How can a binder grip a surface made mostly of loops, where greasy side chains lie among small polar groups and acids? That is the problem posed by this site on a DVUA0089 family protein from Aquabacterium sp. Covering the greasy parts releases water, but any polar group buried along with them needs a new partner.

The target sequence: MTRTTFSDWMGAATMAAVLALGSQQADAAPVNYQGSFTQDDQHFVLDIHLDALSTLSAKTLSWAQGGFAPVLSLFGAGGLLQQAVGSSNHCGAGSGAADPATGFCWDAMFGGQFAAGDYTLVLTQDGNLPIGSAPADGFQQDGQPGYTGAWYLGDASRSFINVDGSQRSGFWSLQFERQAVDLHNVPEPAGWALSGLALLAALAASRRRNRWPAGRA

The starting binder, a nanobody of 120 residues: DVQLVESGGGLVQAGGSLGLSCAASGTISSYNFMGWYRQAPGKQREMVATSLSDGPTFYADSAKGRFTISRDNAKNTVYLQMNSLKPEDTAVYYCNYIEYTENFLERPYWGQGTQVTVSS

Here is the predicted structure of the unmutated complex.
């Protein structure tokens, strides 16, 4: 948890209590969003504003409850910054265990550090990927409300068909979390700790320029 | 681009066997699904069997115990051995290829289909 200041200061009297309270700083709580699509080509859009460099974490939690395989796409001022999918054979931390029948982790997730600025996170069904660098450019299957039915069953009147032909629902659930990075509070590491911190930062640090709508994001 | 060439369809008596093959050519990803779907007249296309390039296989309930999917990754070829065939297995059989990346599945590629007819 990183923060340049908890409040207006931490003023002198508060500093004595704040040294104890500094250890009590509340962590950013995750925000949960959920809904139900009625057709394959719908979007859920989340606008995010970051005041400072922040660590962002987003993951879907809906596959185990019968939902479709989602994709998360993150846009910033510089265009499409991150596209994540859980429908591939990649099981990252927090994405849950791989499906033993297929080896897939069907929920989507991403995380990383992103600079101050405005961002847009868009949730779609897998297969409906961004066309361009802005959300307004649209997604590849827009206007095709039954593209998964057409693809996997030959029946465009059906929606939410998984790659194995099974029927899913339009349910989706997204957990979103952000936390500002406070570089002033990072202690100077010893040699081995520096190596460990550098490794963790390299693993956690990723493309920045993302905006989160949770708490106005 | 990916192109799929199916072969091995035909007419067979109930209780008989038939082997299908499908060769993929073009730009082939190391990470892909290849498998077989079928569509009988007046019915929806349904999955029969699917094989991941380096993972498990799965089968529709109607195929379990009778059909075996296998693949040769060096040739980018998938096979379907169909045993104990029933008239209900009569359909056009389609090969498919779906590649995936770290981030998403790609739009599937389909073969032209091969007819399997099981006479009673």
């Amino acid at each position: 948890m990183t923060r340049t200041t908890f409040s207006d200061w931490m003023g002198a009297a508060t500093m004595a209590a704040v040294l104890a309270l500094g250890s009590q700083q509340a962590d950013a709580a995750p925000v949960n969003y959920q809904g139900s699509f009625t057709q394959d080509d719908q979007h859920f859009v989340l606008d995010i504003h970051l005041d400072a460099l922040s660590t962002l974490s987003a993951k879907t939690l809906s596959w185990a409850q019968g939902g479709f395989a989602p994709v998360l796409s993150l846009f910033g001022a510089g265009g499409l910054l991150q596209q994540a999918v859980g429908s591939s054979n990649h099981c990252g931390a927090g994405s849950g265990a791989a499906d033993p029948a297929t080896g897939f982790c069907w929920d989507a997730m991403f995380g990383g550090q992103f600079a101050a600025g405005d961002y847009t996170l868009v949730l779609t069904q897998d297969g409906n990927l961004p066309i361009g660098s802005a959300p307004a450019d649209g997604f590849q299957q827009d206007g095709q409300p039954g593209y998964t039915g057409a693809w996997y069953l030959g029946d465009a009147s059906r929606s939410f068909i998984n790659v194995d032909g099974s029927q899913r629902s339009g349910f989706w659930s997204l957990q979103f979390e952000r936390q500002a990075v406070d570089l002033h509070n990072v202690p100077e590491p010893a040699g081995w700790a520096l190596s460990g911190l550098a490794l963790l930062a390299a693993l956690a640090a990723s493309r920045r320029r993302n905006r989160w709508p949770a708490g106005r994001a | 681009d990916v192109q799929l060439v199916e072969s091995g369809g035909g007419l067979v008596q109930a209780g008989g066997s038939l082997g299908l093959s499908c060769a993929a050519s073009g730009t082939i990803s190391s990470y892909n699904f290849m498998g077989w779907y079928r569509q009988a007249p007046g019915k929806q296309r349904e999955m029969v069997a699917t094989s991941l390039s380096d993972g498990p296989t799965f089968y529709a309930d109607s195929a379990k115990g009778r059909f075996t999917i296998s693949r040769d990754n060096a040739k980018n070829t998938v096979y379907l051995q169909m045993n104990s065939l029933k008239p209900e297995d009569t359909a056009v059989y389609y090969c498919n290829y779906i590649e995936y990346t770290e981030n998403f599945l790609e739009r599937p590629y389909w073969g032209q289909g091969t007819q399997v007819t099981v006479s009673s």

Every structure and binding change here is computed rather than measured. Numbering runs sequentially along each chain, without an antibody scheme, and substitutions are always in the binder.

## P56R and P108R

Is the P56R and P108R variant a predicted upgrade or downgrade for binding? Neither, it is a sideways move.

In the binder's CDR2, P56 only grazes target T102, whereas R56 hydrogen-bonds to target S88. In CDR3, R108 keeps proline's contact with target W151 and adds a salt bridge to D126 and a hydrogen bond to Y152. However, the binder shifts and its L105 leaves target D126, so gains and losses may cancel. The start remains the running best.

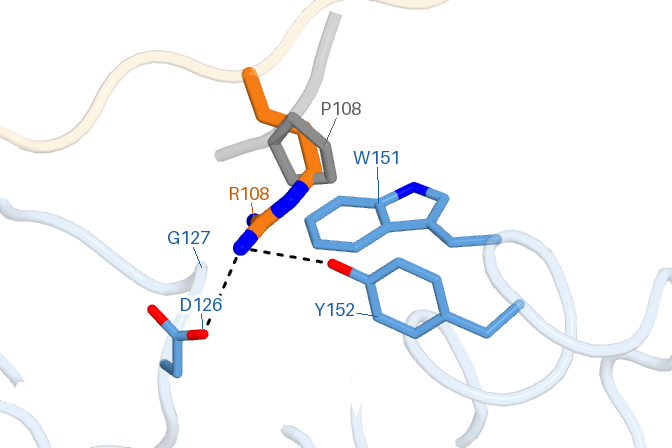
P108R near target D126, W151 and Y152, with the old side chain gray, the new one orange and target residues blue. Dashes in these pictures mark polar contacts in a single prediction; only those that persist from model to model count as bonds in the text.

## N103F and P108S

Is modelled binding enhanced by N103F with P108S? No, it is diminished.

Binder N103 rests on target Q83 and pairs backbones with V85, while binder P108 lies against target W151. The variant cannot be placed reliably, so contacts cannot tell us which substitution hurts.

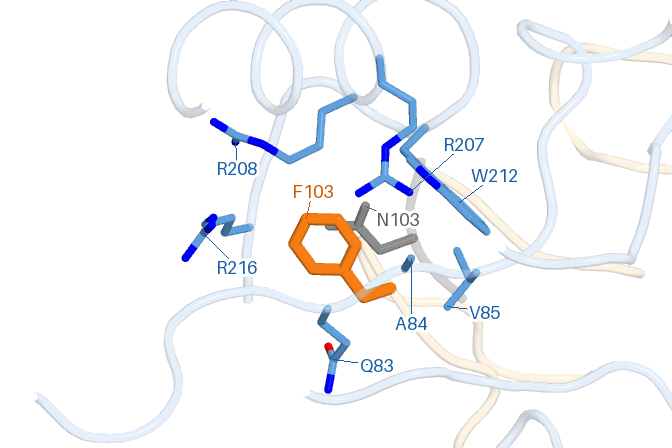
N103F with target Q83, A84 and V85.

## T101Q

Should we expect T101Q to boost binding? No, expect about the same.

Neither threonine nor glutamine makes a lasting target contact from this CDR3 position, which probably explains the indifference. Threonine stays.

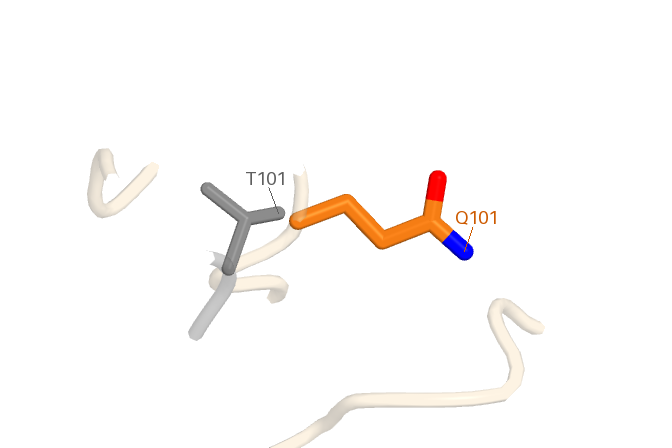
T101Q, with no target residue close enough to draw.

## F33P and F104E

Are F33P and F104E together predicted to strengthen or weaken binding? They are predicted to weaken it.

Binder F33, in CDR1, touches target F104 and V163. The binder's own F104, in CDR3, covers target Q83, V85 and L129. Removing both rings plausibly costs hydrophobic contact, though no trustworthy pose emerges to confirm it.

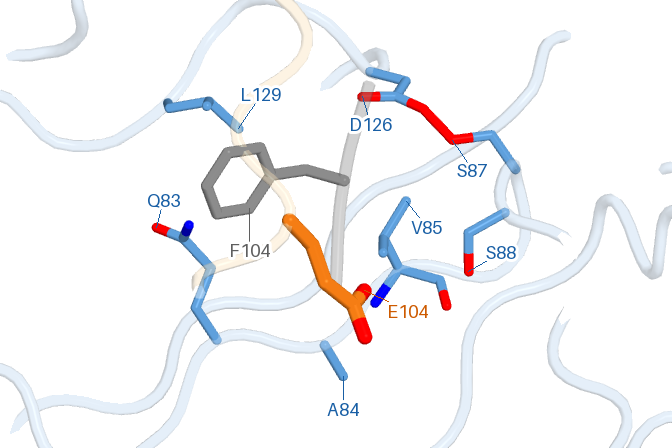
F104E laid onto the earlier pose, near target Q83, V85 and L129.

## F58T and T101H

Does F58T with T101H strengthen the binder's computed hold? No, it gets weaker.

Binder F58, in CDR2, leans on target A101 and T102, while binder T101 has no steady partner. Since glutamine is tolerated at 101, the lost ring is the likelier cause, but the variant's placement is uncertain and histidine could contribute.

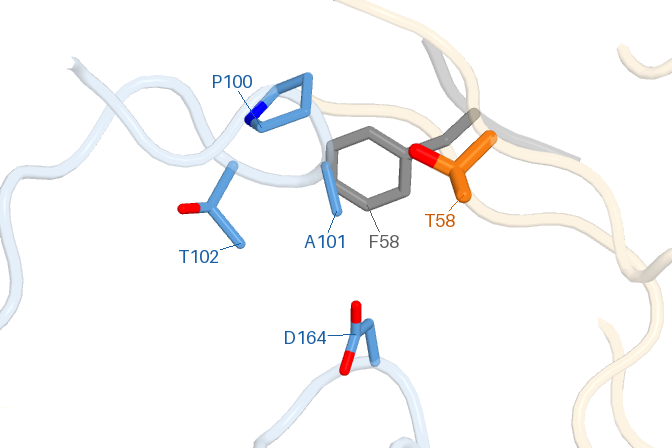
F58T with target A101, T102 and D164.

## I98Y and R107Y

Do I98Y and R107Y make an upgrade or a downgrade in predicted binding? A downgrade.

In CDR3, I98 brushes target Y152 and V163, and R107 lies on target W151. The tyrosines may fit poorly, but without a dependable pose that is a guess. The start is still the running best.

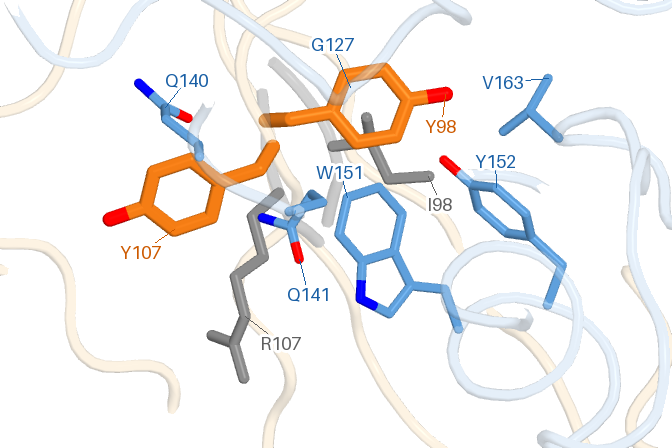
I98Y and R107Y with target W151, Y152 and V163.

## L105F

Is predicted binding enhanced by L105F? Yes, it is enhanced, and this variant becomes the running best.

Leucine at this CDR3 position touches target D126 and hydrogen-bonds to it through its backbone. Phenylalanine still touches D126 and also reaches target F104, W106 and V163. The broad ring appears to fill an aromatic, hydrophobic patch more completely.

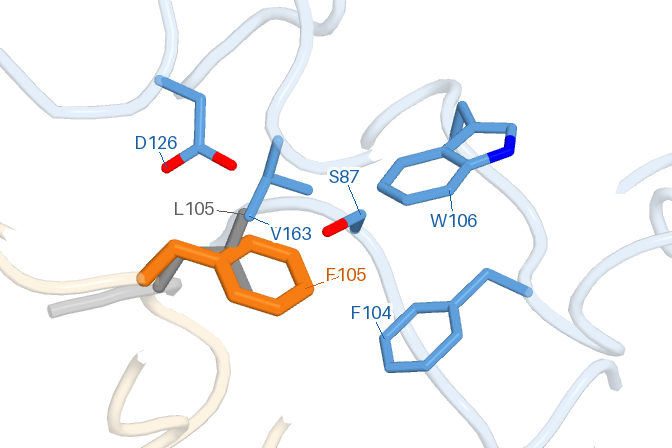
L105F among target F104, W106, D126 and V163.

## Y31T and I98M

Should we expect a boost from Y31T with I98M? No, expect a decline.

Binder Y31, in CDR1, now rests on target N89, a contact the shorter threonine loses. Methionine at 98 meets target Y152 and V163, just as isoleucine does. This pair alone cannot apportion the loss.

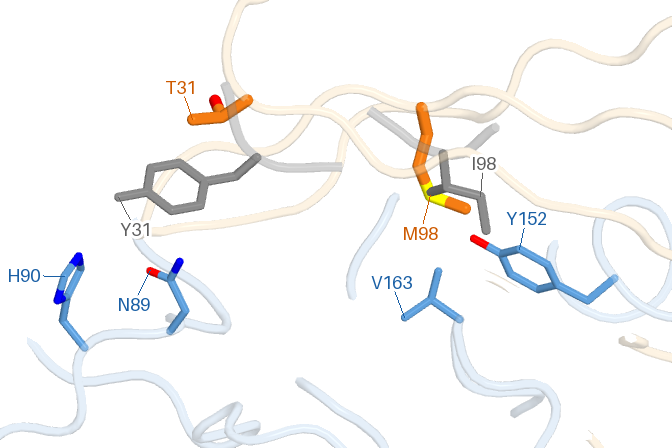
Y31T and I98M with target N89, Y152 and V163.

## I98M

Is I98M alone predicted to strengthen or weaken binding? To weaken it, so isoleucine stays.

Methionine again touches target Y152 and V163, but binder F33 loses target V163 and binder P108 loses target Y152. Stiff, branched isoleucine may support the surrounding interface better than a flexible chain. This substitution could also account for the previous decline.

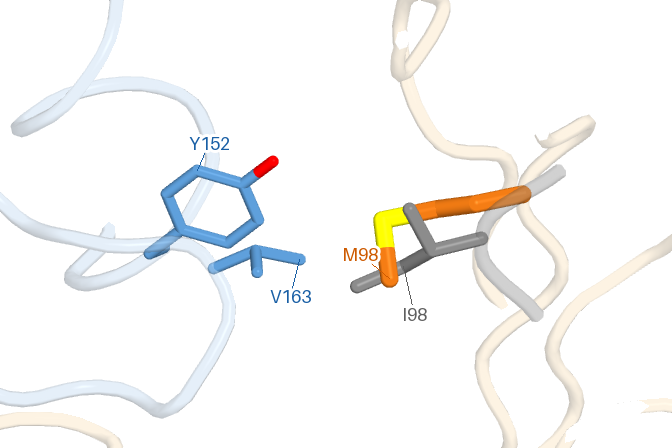
I98M beside target Y152 and V163.

## Y31R and E106Q

Does Y31R with E106Q strengthen the modelled hold on the target? Yes, greatly, and both substitutions join the running best.

Binder R31 hydrogen-bonds to target N89, where tyrosine simply rests against it. In CDR3, E106 skims target L129, and Q106 is similarly light on L129, Q140 and W151. Removing a negative charge from a loop near target D126 may help, as may the new bond, but their effects cannot be separated.

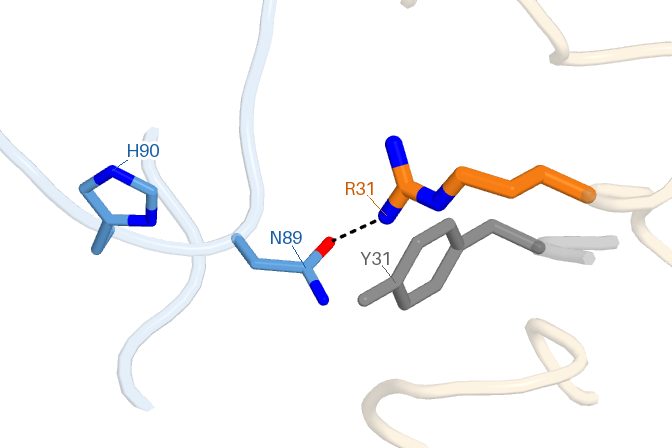
Y31R beside target N89 and H90.

## T50K

For predicted binding, is T50K an upgrade or a downgrade? A steep downgrade.

Binder T50, in CDR2, scarcely reaches target V163. Lysine hydrogen-bonds to that residue's backbone, but framework R45 loses its bonds to the target backbone at W151 and Y152, and framework M47 leaves target D164. A long, charged chain here seems to disturb more than it adds.

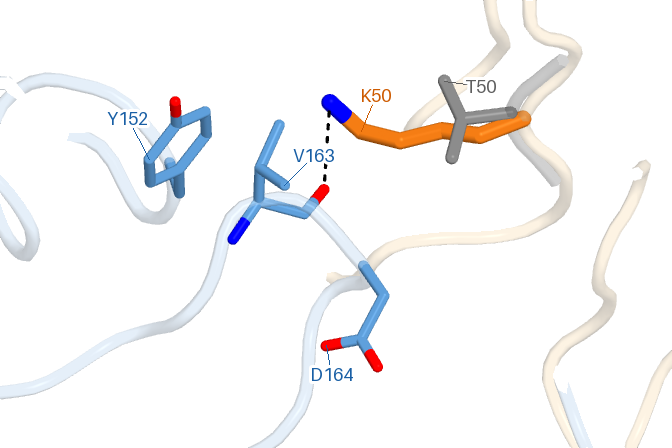
T50K with target Y152, V163 and D164.

## L52I and P56N

Is computed binding enhanced by L52I with P56N? Yes, and both are carried into the running best.

Binder L52 only brushes target N89 and F104, whereas I52 settles against T102 and F104. Binder N56 trades proline's contact with that same pair for a hydrogen bond to the target T102 backbone. CDR2 may now match this loop better, though neither substitution is tested alone. The pose also shifts, and binder R31 loses its bond to target N89.

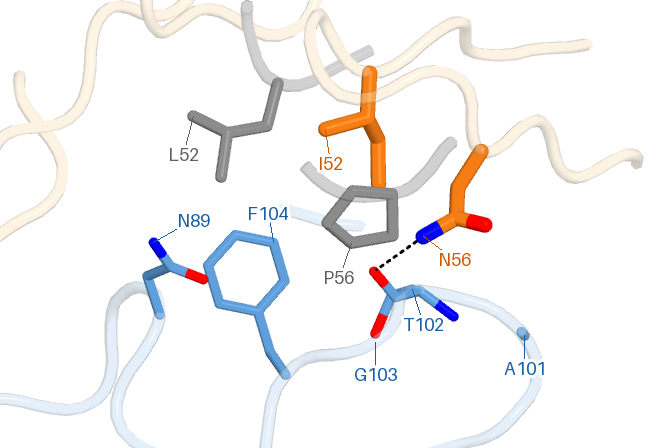
L52I and P56N near target T102, G103 and F104.

## N56R and R107N

Should we expect N56R with R107N to boost binding? No, expect a sharp decline.

Binder R56 exchanges the bond to target T102 for bonds to S88 and the G103 backbone, while binder I52 loses T102 as well. Binder N107 still touches target W151 but lacks arginine's length and positive charge, which suit an aromatic face. Either change could be responsible.

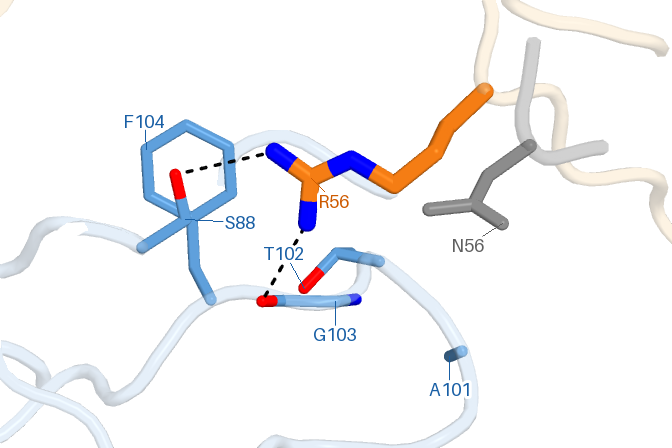
N56R with target S88, T102, G103 and F104.

## F104S

Is F104S predicted to strengthen or weaken binding? It is predicted to weaken it.

Binder F104 now spreads over target V71, A84, V85, G86 and L129. Of these, serine keeps only L129, while adding hydrogen bonds to target D126 and the G127 backbone. Those bonds apparently cannot repay the lost hydrophobic cover.

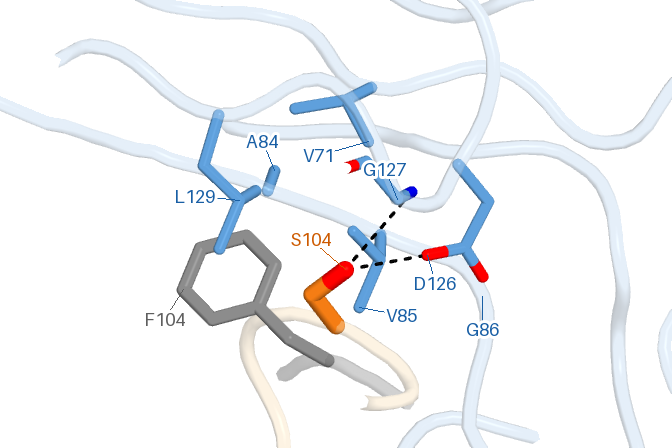
F104S among target V71, V85, D126 and L129.

## P108I

Does P108I strengthen the binder's predicted hold? No, it gets much weaker.

Proline sits against target W151 and Y152, while isoleucine keeps only W151. Proline's compact ring may both fit these aromatics and shape CDR3. Arginine is tolerated here in the first variant, perhaps because its polar bonds compensate, which isoleucine cannot do.

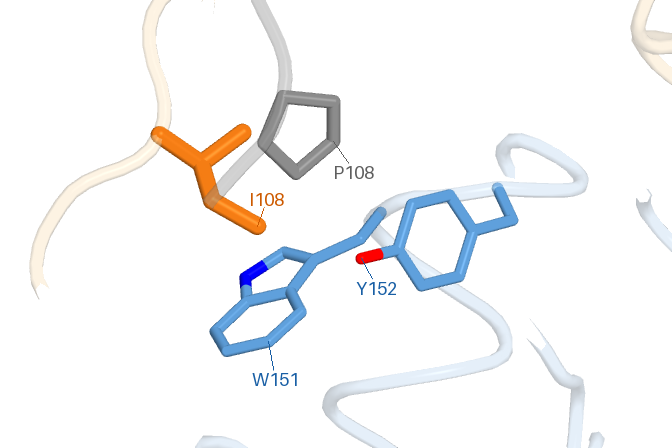
P108I beside target W151 and Y152.

## F58Y and F105L

Is F58Y with F105L a modelled upgrade or downgrade? A downgrade.

Binder Y58 keeps target T102 and D164 and adds A101. Binder L105 retains target W106, D126 and V163 but gives up S88 and F104. Given the earlier gain from L105F alone, losing that ring is the likelier cause.

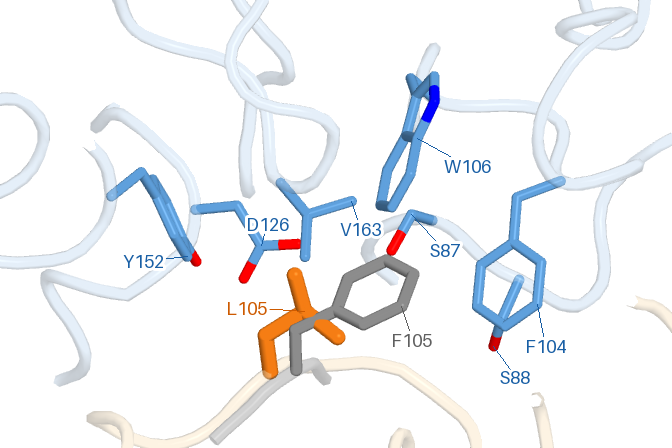
F105L among target S88, F104, W106, D126 and V163.

## E102V and P108S

Is predicted binding enhanced by E102V with P108S? No, it is greatly diminished.

Binder E102, in CDR3, bonds through its backbone to target S88 and H90, and binder P108 meets target W151 and Y152. No reliable pose is available to explain the drop. Both variants containing P108S fare worse, which casts suspicion on serine without isolating it.

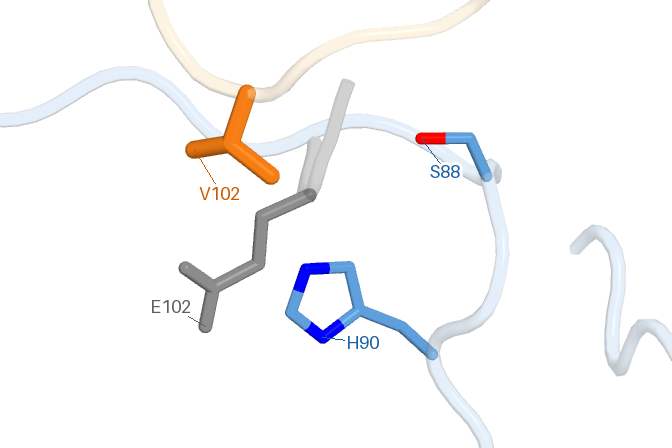
E102V laid onto the earlier pose, near target S88 and H90.

## What the predictions favor

The best design overall carries Y31R, L52I, P56N, L105F and E106Q. It is predicted to bind far better than the start, with a confidently modelled interface.

Its sequence: DVQLVESGGGLVQAGGSLGLSCAASGTISSRNFMGWYRQAPGKQREMVATSISDGNTFYADSAKGRFTISRDNAKNTVYLQMNSLKPEDTAVYYCNYIEYTENFFQRPYWGQGTQVTVSS

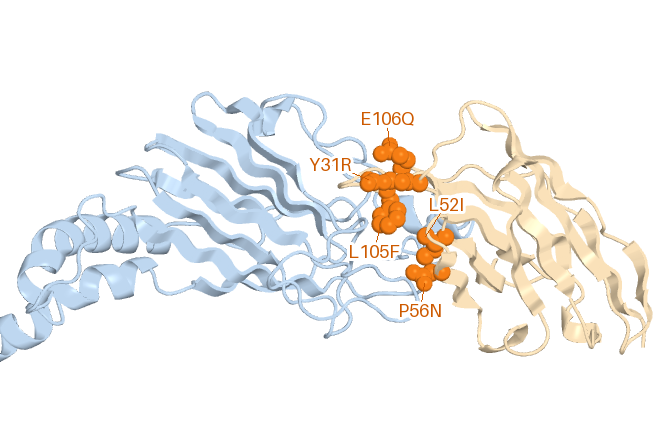
The whole final complex, with the target pale blue, the binder pale orange and side chains that differ from the start as orange spheres.

The predictions favor a CDR3 that covers the target's hydrophobic patches: phenylalanine at 104 over target V71, V85 and L129, and phenylalanine at 105 against target F104, W106 and V163. They also favor branched isoleucine at binder position 98 and proline at 108, the latter against target W151 and Y152. The backbone of binder residues 101 to 104 supplies hydrogen bonds to the target loop from G86 to H90.

In CDR2, the favored set is isoleucine at 52, asparagine at 56 and an aromatic ring at 58, all around target T102. Arginine at binder positions 31 and 107 and neutral glutamine at 106 also fare well, although all these preferences rest on paired substitutions. Binder F33 and framework Q44, R45 and W110 complete the interface.

The predictions disfavor lysine at binder position 50, methionine at 98, isoleucine at 108 and a polar replacement for the ring at 104. A new hydrogen bond is a poor trade here when it costs the packing around it.